Client: The target is an archaeal nicotinamide-nucleotide adenylyltransferase, an enzyme of NAD synthesis. Where does my 73-residue minibinder sit on it?

Target sequence: MTRGLFIGRFQPFHLGHLNDIKNALKEVDELVIGVGSSDEKHTKENPFTVKERIEMMDLVLPNNDIQNYTVFPIPDFHDDKRWVEHIETLVPEFDLVYTGNKWTEKCFKKKYKVKKVKIIKGISSTIIRHKMIKNQDWKAIVPKETADYIKKINGVRRVKRINSKSK

Starting binder: MLKISKEEFKKIELRFERVKQNKIFLIFFGIAQVKKGKNLKESIEDLIDYILSLLRYIYQYLIIAKIFKLQHG

The two are predicted to dock like this:
């Protein structure tokens, strides 16, 4: 049995993440999904709570017939030198790492096989949040379930409000 | 008259087991945050919300399971 680790912030979960998870599961039997910066919420870069980010995935992945995943919150560690060690204590054992993040790749490649995920042009959490602020079509680059959930929680209003604050 | 097919209920069961487990892991995360003590009031409120989220999800599933059982015998 082969288990992969995929770490992201999912702020919000989007079609690029779904594609990465689908591709990883062609190679591994199970996927551990680490939700990075799990302590962060209601900020410009991290507007959604860890619970909300997990809810997005739990709505999307089963609807895409993906059942062989487990989600783990990963808090920020302020000790970059021991970052991999901290993650090893939080999540089940894993055999390889999937990431598109250069810092994550640098940290894990010292001990693990790292497979680089391809970045899809025009799809990123930053682009989606920017489109929300500008009243542009952000729904086109997220799964329907993510879009519906964000509307249910008034997520666009939250993102706009956060970005309009002086503090 | 809502009817739940055997195939539909099988998918509902699989989703329930996975999502339930993720909600349980979120509760453990909440406990760890309370132990840190950094923002104790907020951390306790979050933990309570995580527990209530699991309980509501279980209750919703039990209602669906009862409806399915009544429809199929």
């Amino acid at each position: 049995m082969t288990r992969g680790l995929f770490i992201g912030r999912f702020q919000p979960f989007h079609l690029g993440h779904l594609n990465d998870i689908k591709n990883a599961l062609k190679e591994v039997d199970e996927l551990v999904i680490g939700v990075g910066s799990s302590d962060e919420k209601h900020t410009k870069e991290n507007p959604f709570t860890v619970k909300e980010r997990i809810e997005m995935m739990d709505l999307v992945l089963p609807n895409n017939d993906i059942q062989n995943y487990t989600v783990f919150p990963i808090p920020d560690f302020h000790d970059d030198k021991r970052w991999v060690e901290h993650i090893e204590t939080l999540v089940p054992e894993f055999d390889l790492v999937y990431t598109g993040n250069k810092w994550t790749e640098k940290c894990f490649k010292k001990k693990y096989k790292v497979k680089k995920v391809k970045i899809i042009k025009g799809i990123s959490s930053t682009i989606i949040r920017h489109k929300m602020i500008k009243n542009q079509d952000w729904k086109a680059i997220v799964p329907k379930e993510t879009a519906d959930y964000i509307k249910k929680i008034n997520g666009v209003r939250r993102v706009k409000r956060i970005n309009s604050k002086s503090k | 008259m809502l009817k739940i097919s055997k195939e539909e209920f099988k998918k509902i069961e699989l989703r329930f087991e996975r999502v339930k487990q993720n909600k349980i892991f979120l509760i453990f995360f909440g406990i760890a945050q309370v132990k840190k003590g950094k923002n104790l009031k907020e951390s306790i409120e979050d933990l309570i919300d995580y527990i209530l989220s699991l309980l509501r999800y279980i209750y919703q599933y039990l209602i669906i399971a009862k409806i399915f059982k009544l429809q199929h015998g």

Consultant: It covers a helix, a neighbouring strand and nearby loops. Binder helix 1 makes most of the contacts, while helix 2 meets target Lys41 and Lys51. All structures and shifts in binding here come from computation, not experiment. Each mutant is built on, and compared with, the best design so far: the incumbent.

Client: What does p.Lys23Ile do?

Consultant: Predicted affinity decreases sharply. Lys23, on binder helix 1, forms a salt bridge with target Glu55, and the mutant has no reliable placement. Isoleucine cannot pair with a carboxylate, which is the likely cost.

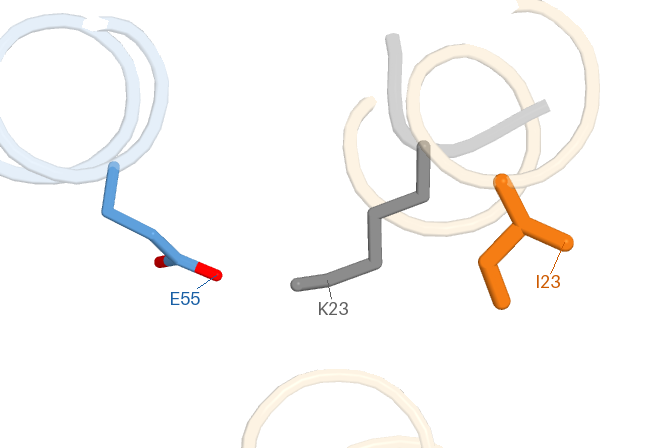
p.Lys23Ile overlaid on the earlier pose beside target Glu55, with the old side chain gray, the new one orange and the target blue. The close-ups each come from a single predicted structure, whose polar contacts are dashed; the text goes by what most predictions agree on, which may be fewer bonds.

Client: And p.Asn22Tyr?

Consultant: It brings a large decrease in predicted affinity. Binder Asn22 hydrogen-bonds to target Asp58 and the Val71 backbone, linking helix and strand. With tyrosine the binding mode becomes uncertain, perhaps because a bulky ring cannot reproduce that short link.

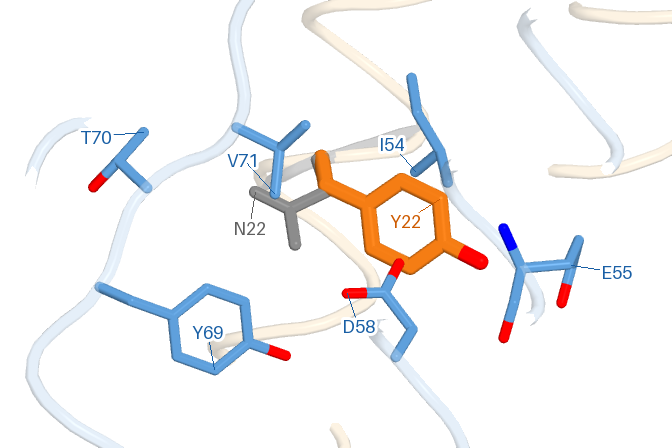
p.Asn22Tyr overlaid on the earlier pose, near target Ile54, Asp58 and Val71.

Client: What about p.Val19Arg?

Consultant: Predicted affinity increases, and this becomes the incumbent. On helix 1, valine only rests against target Asp58. Arginine keeps that contact and adds a salt bridge to target Glu55, so a long, positive side chain appears to suit this acidic patch. Meanwhile, target Asp39 loses its hydrogen bond with binder Gln33 and gains contact with binder Phe29.

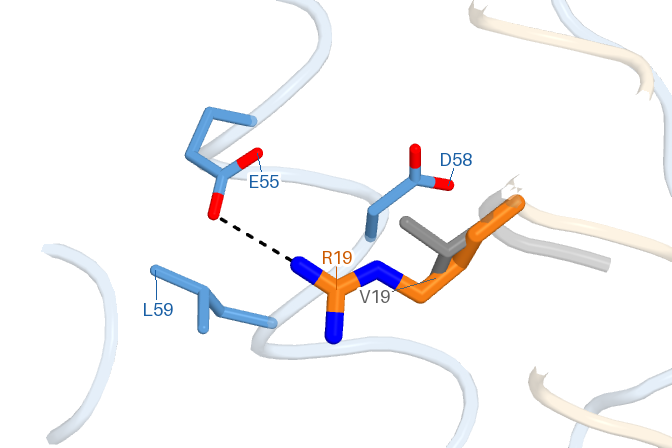
p.Val19Arg with target Glu55, Asp58 and Leu59.

Client: How does p.Asn22Glu + p.Phe25Gln fare?

Consultant: Predicted affinity decreases steeply. The edits remove binder Asn22's bridging amide and the Phe25 ring that lies against target Thr70 and Phe72, and no dependable complex emerges. Glutamate may be repelled by target Asp58, but the two effects cannot be separated.

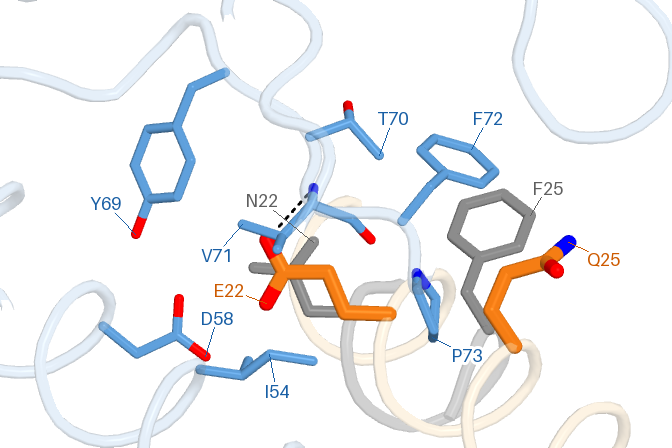
p.Asn22Glu + p.Phe25Gln with target Asp58, Thr70, Val71 and Phe72.

Client: And p.Arg18Leu + p.Phe29Val?

Consultant: The pair greatly decreases predicted affinity, leaving the pose unresolved. On helix 1, binder Arg18 hydrogen-bonds to target Thr70 and the backbone of Gln67 and Tyr69. Binder Phe29 nestles among target Ser38, Asp39, Val50, Pro73 and Pro75. Leucine's side chain cannot make those bonds and valine fills less space, so either could be responsible.

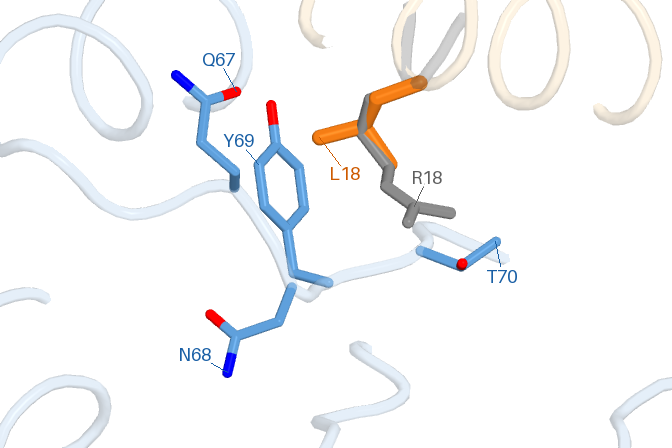
p.Arg18Leu overlaid on the earlier pose, beside target Gln67, Tyr69 and Thr70.

Client: What happens with p.Arg19Ala?

Consultant: Predicted affinity decreases by a wide margin. Alanine still touches target Asp58, and binder Leu14 gains contact with target Gln67, but the salt bridge to target Glu55 disappears. That supports charge pairing as arginine's contribution.

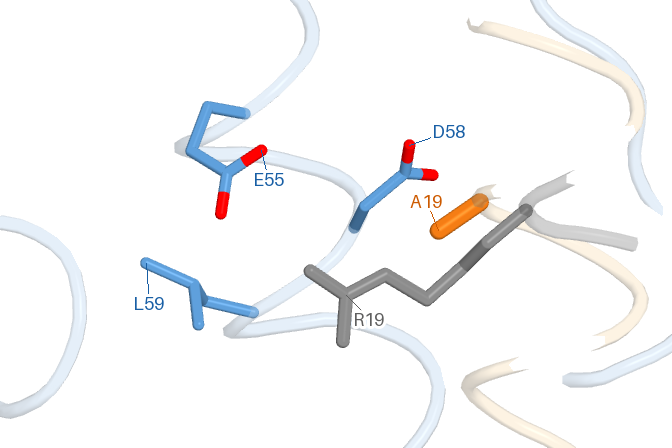
p.Arg19Ala with target Glu55, Asp58 and Leu59.

Client: And p.Lys20Ser + p.Gln60Ser?

Consultant: Predicted affinity increases, so both serines join the incumbent. Neither position, on helix 1 and helix 2 respectively, holds a lasting contact with the target before or after. Binder Leu14 now meets target Gln67, while binder Arg18 stops leaning on target Tyr69. These contacts don't explain the gain.

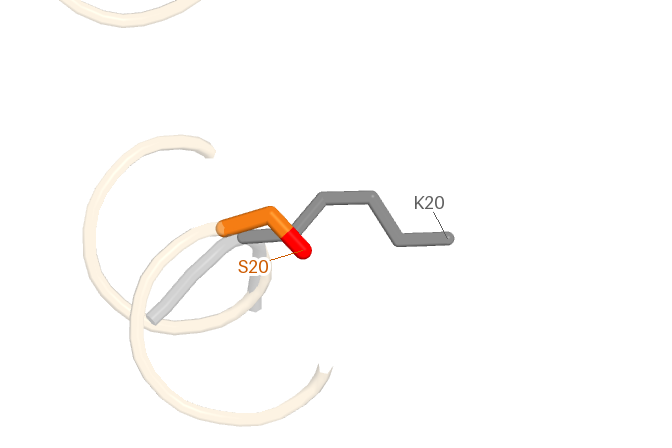
p.Lys20Ser, with no target residue near enough to draw.

Client: What about p.Leu14Val + p.Tyr50Phe?

Consultant: There is a large decrease in predicted affinity, with no trustworthy pose. Binder Leu14 touches target Gln67, and Tyr50, on binder helix 2, lies against target Lys51. Both edits look conservative, yet the shorter reach, the missing hydroxyl or both seem to matter.

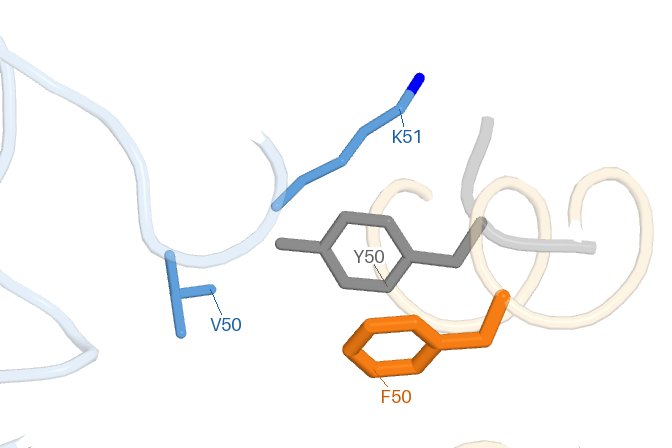
p.Tyr50Phe with target Val50 and Lys51.

Client: How about p.Arg19Ala + p.Ser53Ala?

Consultant: Predicted affinity decreases strongly, and the binder shifts. Its Ser53 only grazes target Lys51, whereas Ala53 meets target Phe72. However, binder Ala19 has no stable contact, and binder Leu26 leaves target Ile54. Losing the bridge to target Glu55 probably contributes, as with p.Arg19Ala alone.

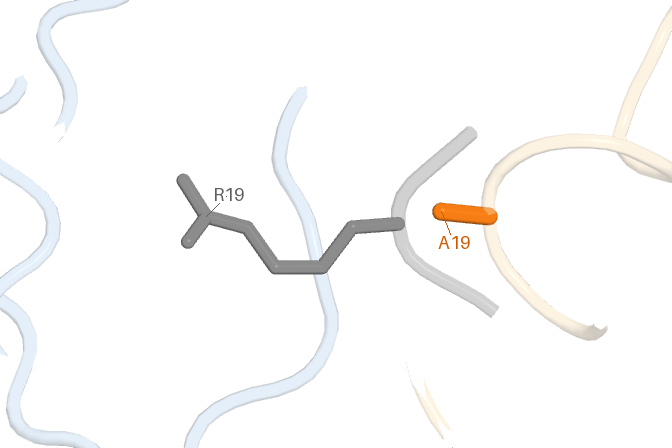
p.Arg19Ala, with the old binder overlaid on the new pose and no target residue near enough to draw.

Client: And p.Phe25Glu + p.Phe29Glu?

Consultant: This mutant sharply decreases predicted affinity and cannot be placed with confidence. The binder loses the ring against target Thr70 and Phe72 and the ring beside target Val50, Pro73 and Pro75. Burying carboxylates on such largely nonpolar surfaces is probably costly.

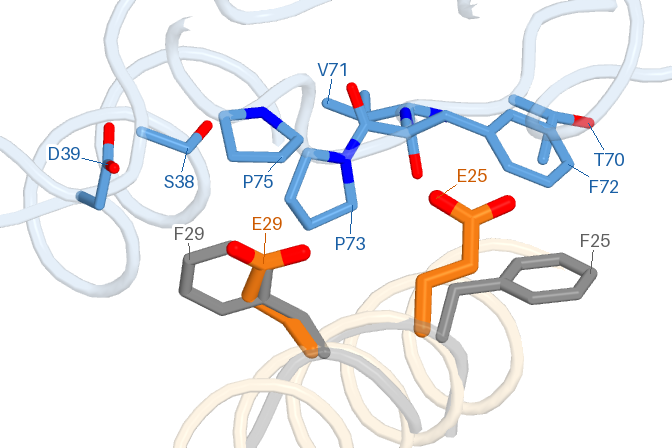
p.Phe25Glu + p.Phe29Glu overlaid on the earlier pose, near target Asp39, Phe72, Pro73 and Pro75.

Client: What does p.Gln21Ile + p.Asp49Glu do?

Consultant: Predicted affinity is essentially unchanged, and the incumbent stays. Binder position 21 only brushes target Thr70 with either side chain. On helix 2, Glu49 preserves Asp49's contact and salt bridge with target Lys51, suggesting that this flexible lysine accepts either length of acid.

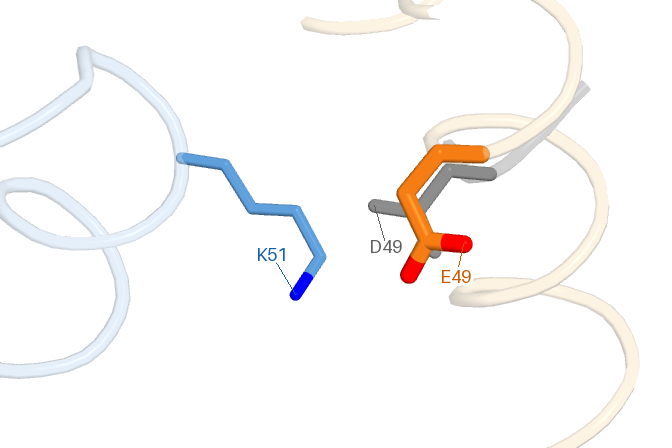
p.Asp49Glu with target Lys51.

Client: And p.Asn22Met + p.Asp49Trp?

Consultant: Predicted affinity decreases greatly, and the binder's placement is uncertain. Methionine cannot replace asparagine's hydrogen bonds to target Asp58 and Val71, and tryptophan has no charge to pair with target Lys51. Either loss could explain the result.

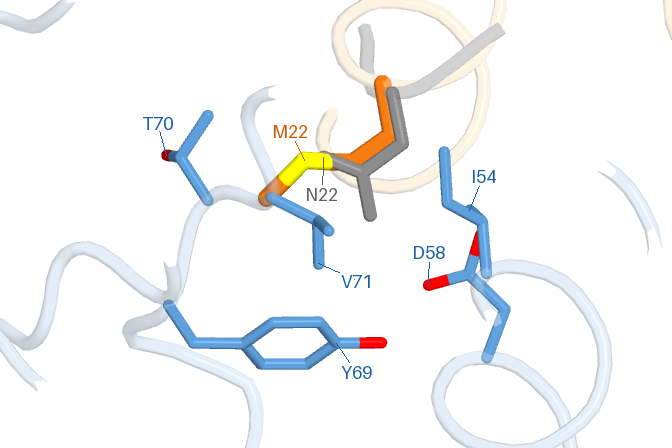
p.Asn22Met overlaid on the earlier pose, near target Ile54, Asp58 and Val71.

Client: What about p.Phe25Asn?

Consultant: It increases predicted affinity and is carried forward. Asparagine gives up the ring's contact with target Thr70, still touches target Phe72 and adds a hydrogen bond to the target's Val71 backbone. A small amide seems to suit this strand better than a ring does. The earlier glutamine and glutamate here came with other edits, so they say little about this position alone.

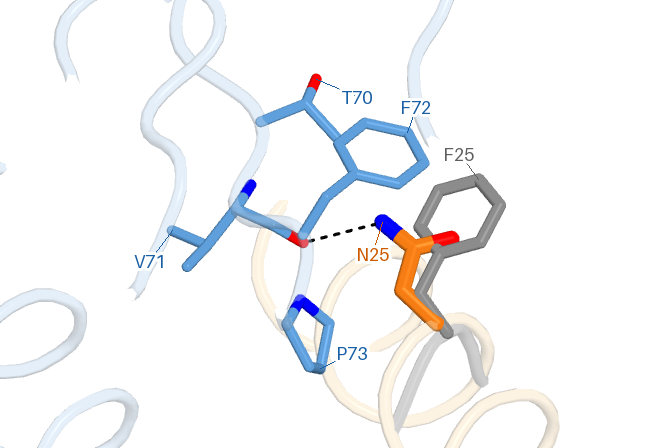
p.Phe25Asn with target Thr70, Val71 and Phe72.

Client: And p.Asn22Gln?

Consultant: Predicted affinity decreases. Glutamine keeps the hydrogen bond to target Asp58 and reaches target Ile54, but loses the bond to the Val71 backbone. Binder Arg18 rearranges its hydrogen bonds, and binder Arg15 lets go of target Pro62 and Asn63. One extra methylene apparently upsets the fit along helix 1.

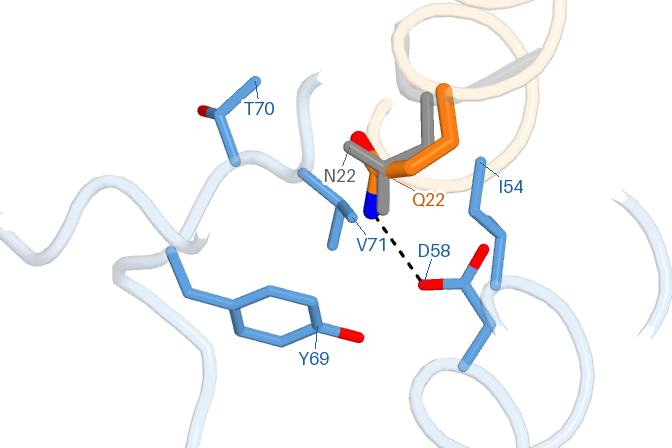
p.Asn22Gln with target Ile54, Asp58 and Val71.

Client: How does p.Phe29Glu + p.Glu42Lys fare?

Consultant: The result is a decrease in predicted affinity. Of the ring's partners, binder Glu29 retains only target Pro73. On helix 2, Glu42's salt bridge with target Lys41 gives way to neighbouring positive charges. Both lost packing and repulsion plausibly contribute.

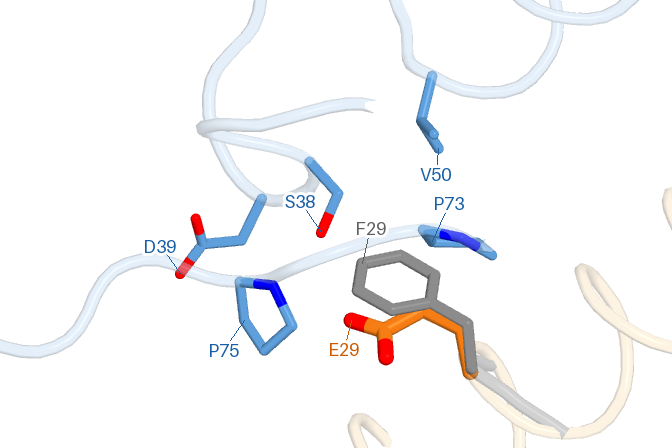
p.Phe29Glu with target Ser38, Asp39, Val50, Pro73 and Pro75.

Client: What about p.Asn22Tyr + p.Ser53Trp?

Consultant: Predicted affinity decreases. Binder Tyr22 touches target Ile54 and hydrogen-bonds to target Asp58, but misses the Val71 backbone. Binder Trp53 lies against target Lys51 and Glu55, where serine hardly reaches. Binder Arg18 and Arg19 now pair with target Asp58, while Arg19 loses its bridge to target Glu55 and binder Arg15 loses target Pro62 and Asn63. The new contacts seem not to repay those losses.

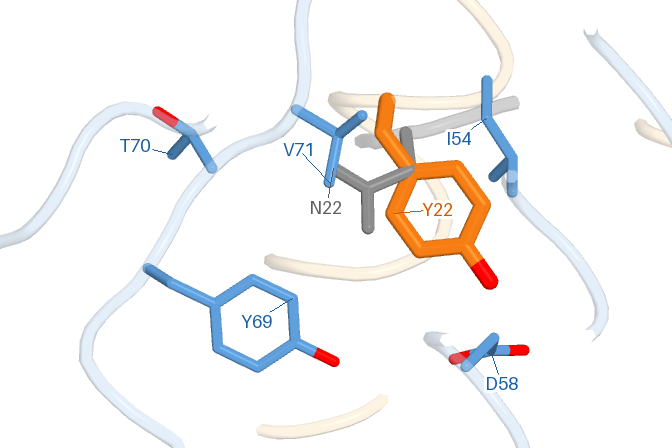
p.Asn22Tyr with target Ile54, Asp58 and Val71.

Client: And p.Arg15Tyr + p.Leu26Met?

Consultant: Together they decrease predicted affinity. Tyrosine trades arginine's hydrogen bond with target Asn63 for one to the Pro62 backbone, and touches target Gln67. Methionine keeps leucine's contacts with target Lys51 and Ile54 but not Val50. Binder Asn22 also sits less snugly against target Asp58. The fit may be looser, though neither edit can be singled out.

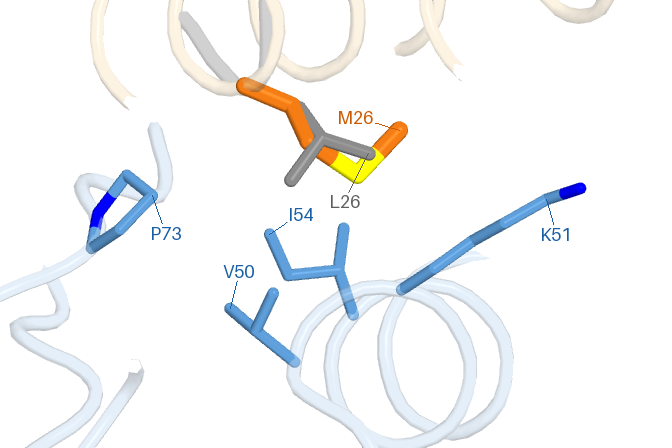
p.Leu26Met with target Val50, Lys51 and Ile54.

Client: What does p.Arg19Tyr do?

Consultant: Predicted affinity decreases. Tyrosine rests against target Asp58 and Pro62 and hydrogen-bonds to the Asp58 backbone, but forfeits the salt bridge with target Glu55. Like valine and alanine, it is uncharged, which probably explains why it trails arginine.

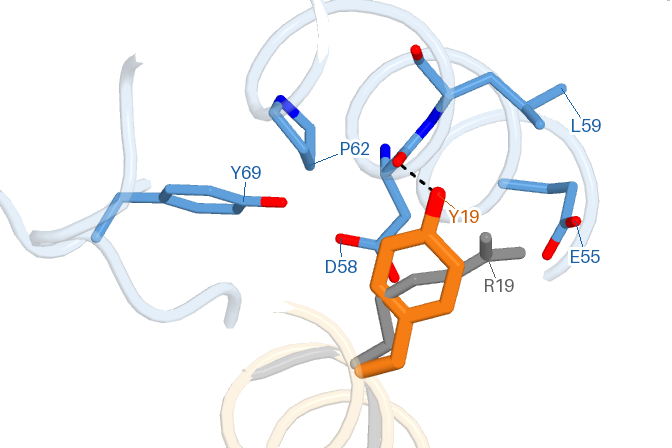
p.Arg19Tyr with target Glu55, Asp58 and Pro62.

Client: Which design comes out best overall?

Consultant: The one carrying p.Val19Arg + p.Lys20Ser + p.Phe25Asn + p.Gln60Ser, with a large increase in predicted affinity over the start and a confidently modelled interface.

Its sequence: MLKISKEEFKKIELRFERRSQNKINLIFFGIAQVKKGKNLKESIEDLIDYILSLLRYIYSYLIIAKIFKLQHG

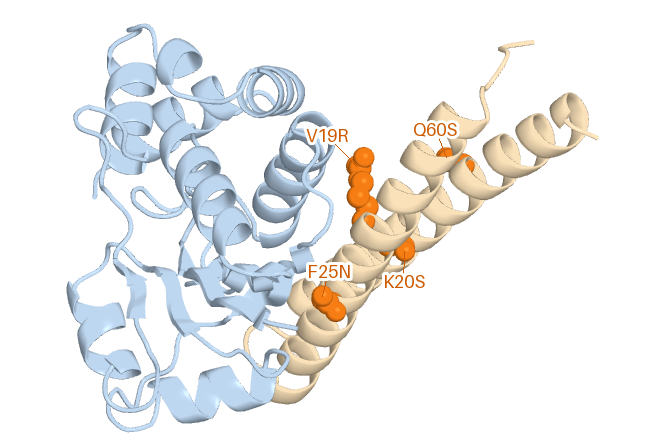
The final complex, with the target pale blue, the binder pale orange and side chains that differ from the start as orange spheres.

Client: So what does this target want from a binder?

Consultant: The predictions favor positive side chains at binder positions 19 and 23, near target Glu55, and short amides at 22 and 25 that reach the target's Val71 backbone, with Asn22 also bonding to target Asp58. Single edits support each of these choices.

With less certainty, since the evidence is paired edits and modelled contacts, they favor binder Arg15 and Arg18 for hydrogen bonds, Leu26 and Phe29 for nonpolar packing around target Val50, and Tyr50 against target Lys51. Acids at binder positions 42 and 46 complement target Lys41, and either acid at 49 suits target Lys51.

They disfavor uncharged replacements at binder positions 19 and 23, longer side chains at 22, and probably a small or acidic residue at 29 or a positive charge at 42. Even added contacts can accompany lower predicted affinity when a well-placed salt bridge or backbone hydrogen bond is given up.